A helical minibinder against the phage PhiE125 gp8 family protein

The target is a gp8 family protein of phage PhiE125, and its partner is a designed helical binder of 75 residues.

Target sequence: MAVTITQNEIAPDQFPEIAPYPHRHVDDLLPEEAALSHMVIWQRIEQYIAYRFVPRTVVWHVEGEGHWTPPLAPATITAALVWENGGWSETTLPAGPYGYCLPGDGPYKITATVGEEGATVPEDVHEAYRRLHEYFRGVAEQFKADAALRSFDGDDIAPNWTARALQLSGAADLLRPYRRV

Starting binder: SKEERREAFKKLLEIVKEINEEKPKSTSEFAKKLKERVKERLPEGIRKENPRLGYYMFLYIQLFQLELANRQLNQ

Computed backbone of the complex, before any changes:
């Protein structure tokens, strides 16, 4: 069975627009401020799941013979290289029942487009975005200028906060089916 | 006041870009540099008039953490 050794994913410039829950009072945000929040929410979702709803280029390094499934979906292979005789040579990846069946140990350098233009965001991913957005609205109320400066003491806040955001918002439960191809 | 908020956000973005060019090795290093430079370049009066500034700093720290994690997977 082949093993993915590295993944290099080129972040897209834009993400799908998801309407947040309606509120009686319109937030008075500059476009730049709203775009930052939108980017963070989508990148947290994409880091948690294996599916992509906007096209981007991904490069994988893979080693081993046999079955290989791209770690992200939907993937369209655009180039494949195999290391042989001290250099990279073009190759093709034989199809298999669950992806590809690699003919030798490699290593391989596989380039793909992951995601499709105009893809529909599934309803539960749509809802997960909305829940994360609501969670961050509540957090923003807690991060008044003085309080936020006192709370920045390095990595402890950011790592724990990332994991807890998905759980505390309820987004993780909605996203769990999308964690595997 | 919107002009002051836009200017504060612009200064925050400039600081973030400078720190990213220095290639910090950890989220803690990024956060420390960000906090120090915001205090240096954004006087307390400006910070008081922009109550969401700390939240935007937190969002940039999250963005750095996510990008750092992605680089580590790509190694």
């Amino acid at each position: 069975m082949a093993v993915t050794i590295t993944q290099n994913e080129i972040a897209p410039d834009q993400f799908p627009e998801i309407a947040p829950y309606p509120h009686r009072h319109v937030d008075d945000l500059l476009p730049e401020e709203a775009a930052l929040s939108h980017m963070v929410i989508w990148q947290r979702i994409e880091q948690y799941i294996a599916y992509r709803f906007v096209p981007r280029t991904v490069v994988w390094h893979v080693e081993g013979e046999g079955h290989w499934t791209p770690p992200l979906a939907p993937a369209t292979i655009t180039a494949a290289l195999v290391w042989e005789n001290g250099g990279w040579s073009e190759t093709t990846l034989p199809a298999g029942p669950y992806g590809y069946c690699l003919p030798g140990d490699g290593p391989y350098k596989i380039t793909a487009t992951v995601g499709e233009e105009g893809a529909t965001v599934p309803e539960d991913v749509h809802e997960a975005y909305r829940r994360l957005h609501e969670y961050f609205r509540g957090v923003a109320e807690q991060f008044k200028a003085d309080a936020a400066l006192r709370s920045f003491d390095g990595d402890d806040i950011a790592p724990n906060w990332t994991a807890r955001a998905l759980q505390l918002s309820g987004a993780a439960d909605l996203l769990r089916p999308y964690r595997r191809v | 006041s919107k002009e002051e908020r836009r200017e504060a956000f612009k200064k925050l973005l400039e600081i973030v870009k400078e720190i990213n060019e220095e290639k910090p090795k950890s989220t803690s290093e990024f956060a420390k540099k960000l906090k120090e430079r915001v205090k240096e370049r954004l006087p307390e009066g400006i910070r008081k008039e922009n109550p969401r500034l700390g939240y935007y700093m937190f969002l940039y720290i999250q963005l750095f953490q996510l990008e750092l994690a992605n680089r580590q997977l790509n190694q």

The site combines an acidic stretch of the target from Asp27 to Glu33, a helical face running from Leu36 past Arg44, and a region rich in aromatic residues from Phe136 to Thr162. Structures and binding effects alike are computed, not measured. Each mutant is compared with the parent sequence, meaning the best design up to that point.

The mutant carrying Y55P is predicted to underperform the parent sequence by a wide margin. Tyr55, in the binder's fourth helix, lies against target Phe136, Val139, Ala140 and Phe143, and proline reaches only the last two. The swap removes a broad aromatic surface and may also distort the helix. Tyrosine stays.

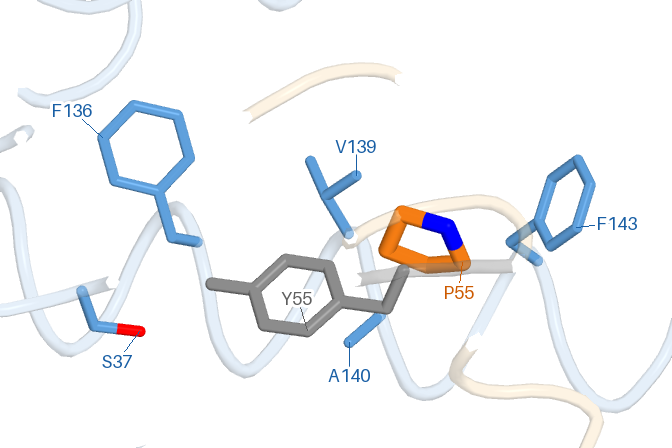
Y55P beside target Phe136, Val139, Ala140 and Phe143, with the old side chain gray, the new one orange and target residues blue. In every panel, a dashed line is a polar contact in that particular model; the text counts only contacts that most of the models share.

With L13Q in place, the binder is expected to bind better. Neither leucine nor glutamine at this first-helix position makes a lasting contact with the target, so contacts do not explain the gain. A polar side chain may simply suit the binder's own structure here. This mutant becomes the parent sequence.

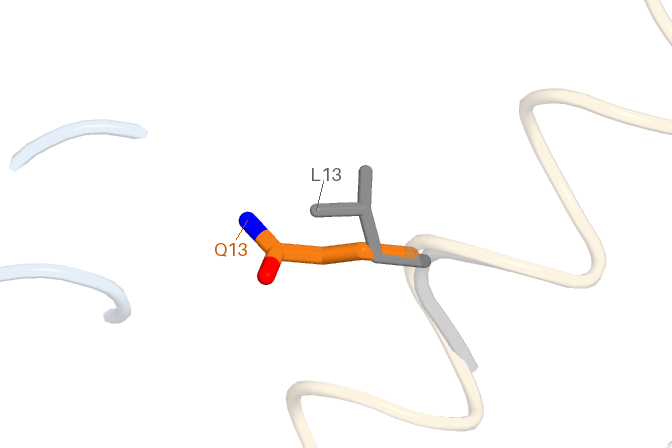
L13Q, with no target residue near enough to be drawn.

Should K35Y be adopted, the target is predicted to be held more weakly. Lys35, in the binder's second helix, rests on target Phe152, whereas tyrosine meets Leu149 instead. Binder Tyr55 also loses a hydrogen bond to the backbone of target Phe136. A flexible, positive chain probably fits beside this acidic target loop better than a rigid ring, and lysine is kept.

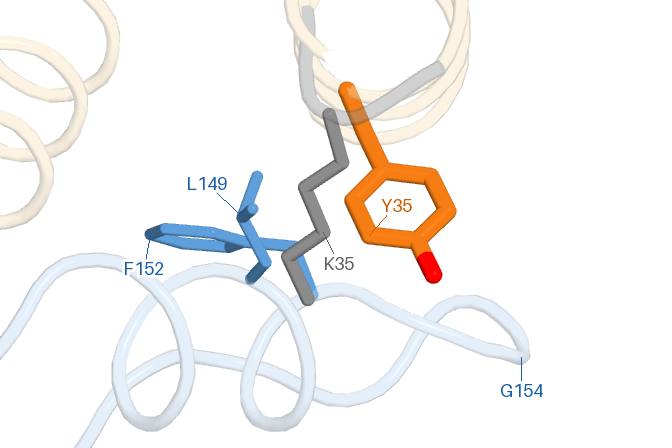
K35Y with target Leu149, Phe152 and Gly154.

R5K probably makes a worse binder, by prediction. Arg5 of the binder's first helix forms a hydrogen bond to the backbone of target Asp28 and a salt bridge with Glu33 while lying against Leu30. Lysine retains only the Leu30 contact. Charge alone thus seems insufficient: arginine's branched guanidinium group can engage two partners at once. The swap is dropped.

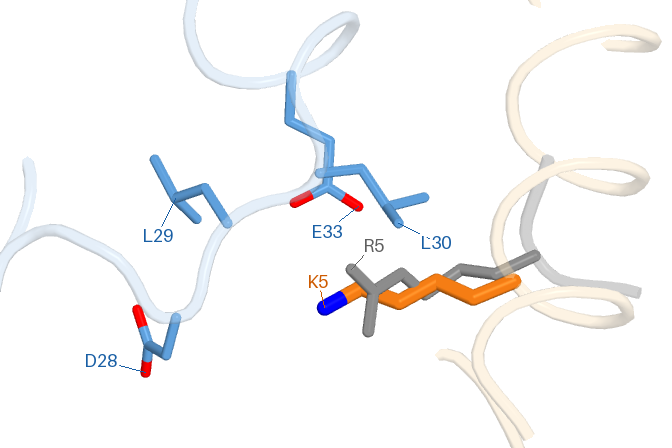
R5K with target Asp28, Leu30 and Glu33.

Modelled binding after R6N is reduced. The binder's neighbouring Arg6 touches target Leu30 and pairs with Glu32. Asparagine, short and neutral, keeps the former contact but loses the salt bridge, and several other binder contacts lapse. Positive charge beside the acidic stretch appears useful, and arginine remains.

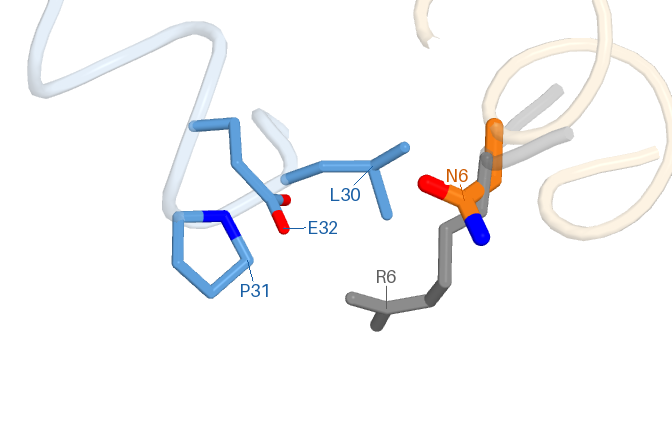
R6N with target Leu30, Pro31 and Glu32.

For Y60H, predicted affinity is compromised. Both rings, at this position in the binder's fourth helix, contact target Leu36, so the direct contacts offer little explanation. The smaller, more polar histidine may cover leucine less effectively, and binder Leu63 loses touch with target Gln43. The parent sequence stands.

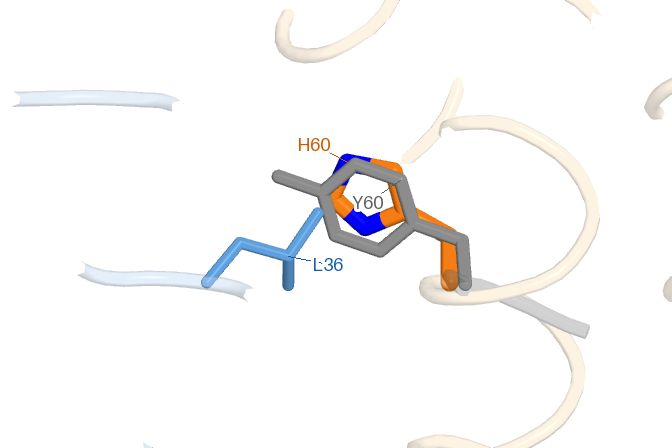
Y60H beside target Leu36.

The mutant carrying F9L underperforms the parent sequence in the calculation. Phe9, in the binder's first helix, spans target Glu32, Glu33 and Leu36. Leucine still touches the glutamates but no longer reaches Leu36, suggesting that this spot needs size as well as hydrophobicity. Phenylalanine is retained.

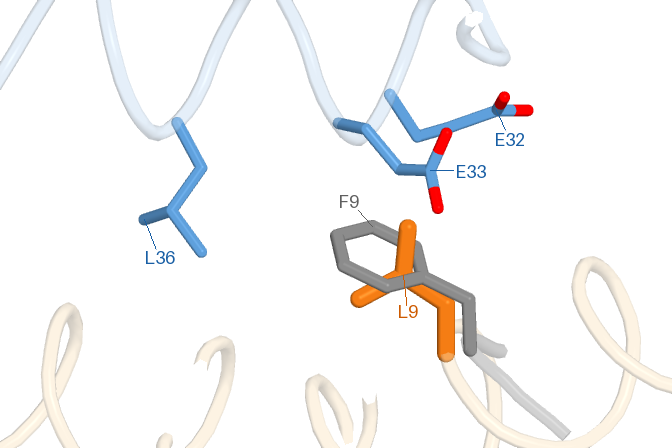
F9L with target Glu32, Glu33 and Leu36.

With Q62D in place, the model indicates better binding. Gln62, in the binder's fourth helix, touches target Val40 and Thr162 and forms a hydrogen bond with Arg44. Aspartate gives up the first two contacts but turns the third into a salt bridge, the likely source of the gain. Other contacts rearrange, with binder Ala31 meeting target Ile157 and binder Lys35 bonding to the backbone of target Asp156. The swap joins L13Q in the parent sequence.

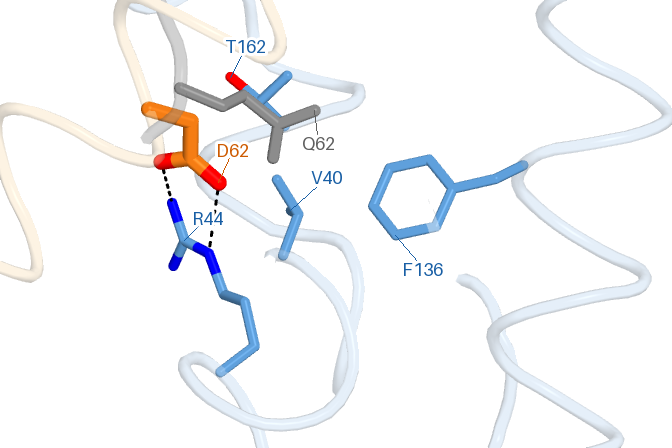
Q62D with target Val40, Arg44, Phe136 and Thr162.

Should K2E be adopted, the target is expected to be held about equally tightly. Binder Lys2 forms a salt bridge with target Asp28, which glutamate loses while still touching Leu30. A bridge so near the chain's end may be too exposed and mobile to contribute much. The swap is not carried forward.

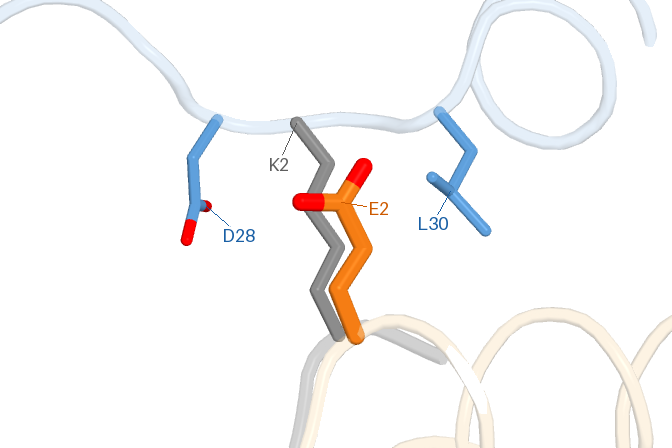
K2E with target Asp28 and Leu30.

F9A is predicted to make a far worse binder. Alanine keeps none of the ring's contacts with target Glu32, Glu33 and Leu36. The binder shifts on the target, and its Lys2 and Lys39 lose their salt bridges to target Asp28 and Asp153. The progression from phenylalanine through leucine to alanine suggests that bulk here anchors the whole arrangement. Phe9 stays.

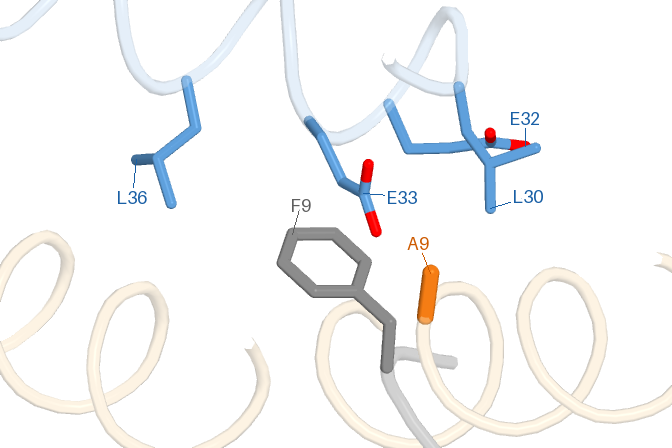
F9A with target Leu30, Glu32, Glu33 and Leu36.

Computed binding after F58L is reduced. Phe58, in the binder's fourth helix, nestles among target Ser151, Ile157, Pro159 and Trp161. Leucine keeps only Trp161 and picks up Phe143, while binder Ala31 parts from target Ile157. The larger ring probably supports this target loop more fully, and it is retained.

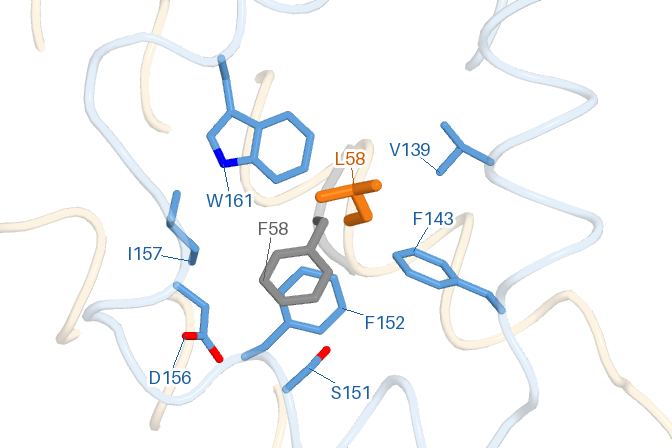
F58L with target Phe143, Ser151, Ile157 and Trp161.

For K39R, predicted affinity is essentially unaltered. Lys39, in the binder's second helix, lies on target Phe152 and pairs with Asp153. Arginine also lies on Phe152, but trades the salt bridge for a hydrogen bond to that residue's backbone. The exchange seems even, and the parent sequence keeps lysine.

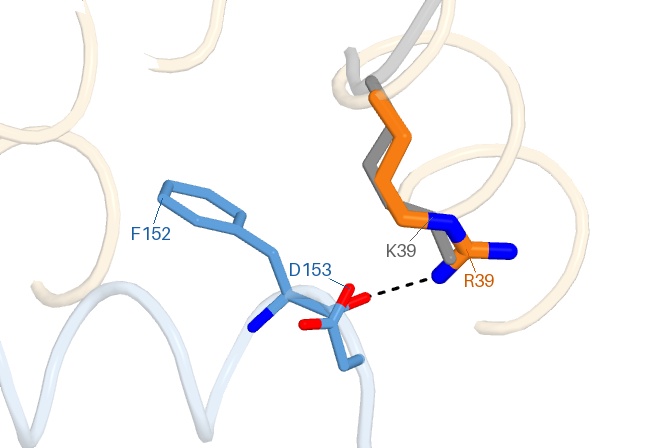
K39R with target Phe152 and Asp153.

The mutant carrying E67L roughly matches the parent sequence in modelled binding. Glu67, in the binder's fourth helix, only grazes target Gln43, and leucine makes fuller contact. A hydrophobic group presumably gains little against a polar residue at the rim. The swap is set aside.

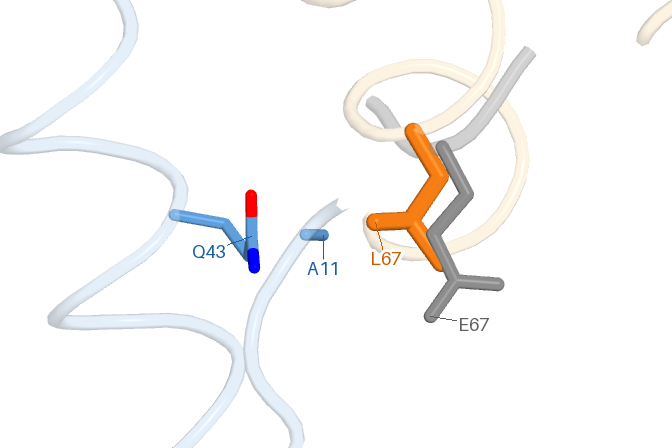
E67L with target Ala11 and Gln43.

With R6F in place, the binder is expected to bind worse. In the current parent sequence, binder Arg6 contacts only target Leu30. Phenylalanine touches Glu32 as well, but binder Lys39 loses its salt bridge to target Asp153. Like asparagine, it removes a positive charge near the acidic stretch, which may matter even without a persistent ion pair. Arginine stays.

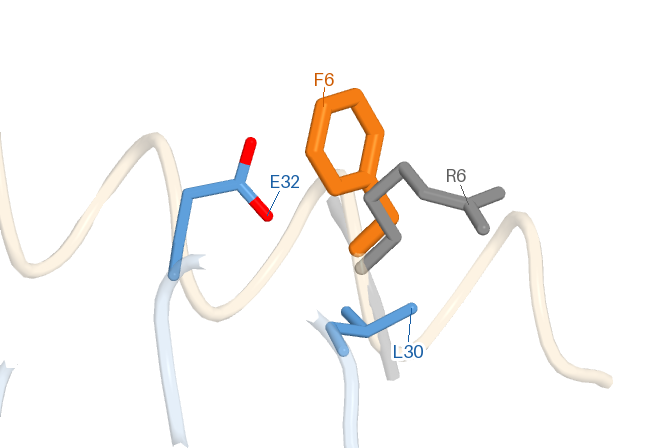
R6F with target Leu30 and Glu32.

Should Q13S be adopted, the predicted hold on the target is about the same. Binder Gln13 now just brushes target Glu32, and serine makes no lasting contact. The earlier gain here may therefore reflect replacing leucine with a polar residue, more than anything particular to glutamine. Gln13 is kept.

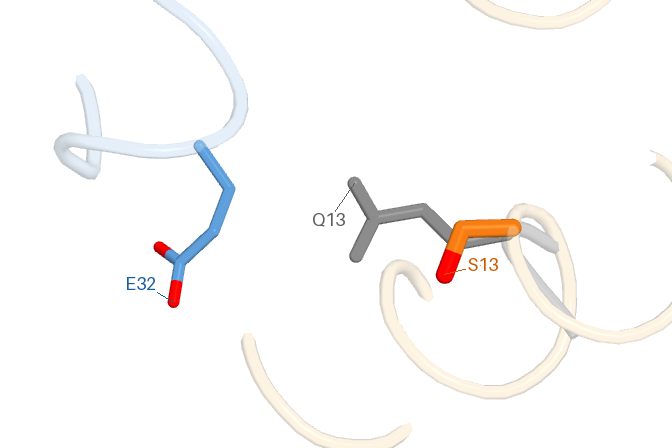
Q13S near target Glu32.

The best design overall is L13Q/Q62D. It is predicted to bind far better than the starting binder, and its modelled interface is a confident one.

Final binder: SKEERREAFKKLQEIVKEINEEKPKSTSEFAKKLKERVKERLPEGIRKENPRLGYYMFLYIDLFQLELANRQLNQ

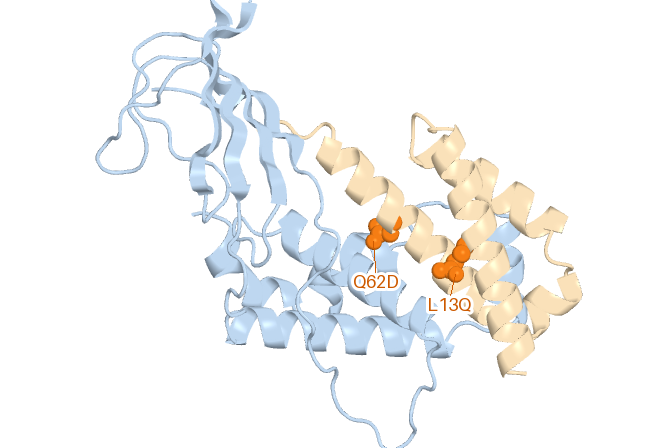
The final complex, with the target pale blue, the binder pale orange and the side chains changed by L13Q/Q62D as orange spheres.

Against this target, the predictions favor large aromatic side chains at four binder positions: Phe9 and Tyr60 against target Leu36, Tyr55 against the patch from Phe136 to Phe143, and Phe58 against Ile157 and Trp161. They also favor complementary charge, with binder Arg5 and Arg6 by the target's acidic stretch, binder Lys35 by the loop around target Phe152, and binder Asp62 opposite target Arg44. Binder position 13 does better with a polar residue, while positions 2, 39 and 67 tolerate the swaps tried. The changes to avoid are shrinking the aromatic anchors, placing proline at position 55, substituting lysine for Arg5, and removing the positive charge at position 6 or 35.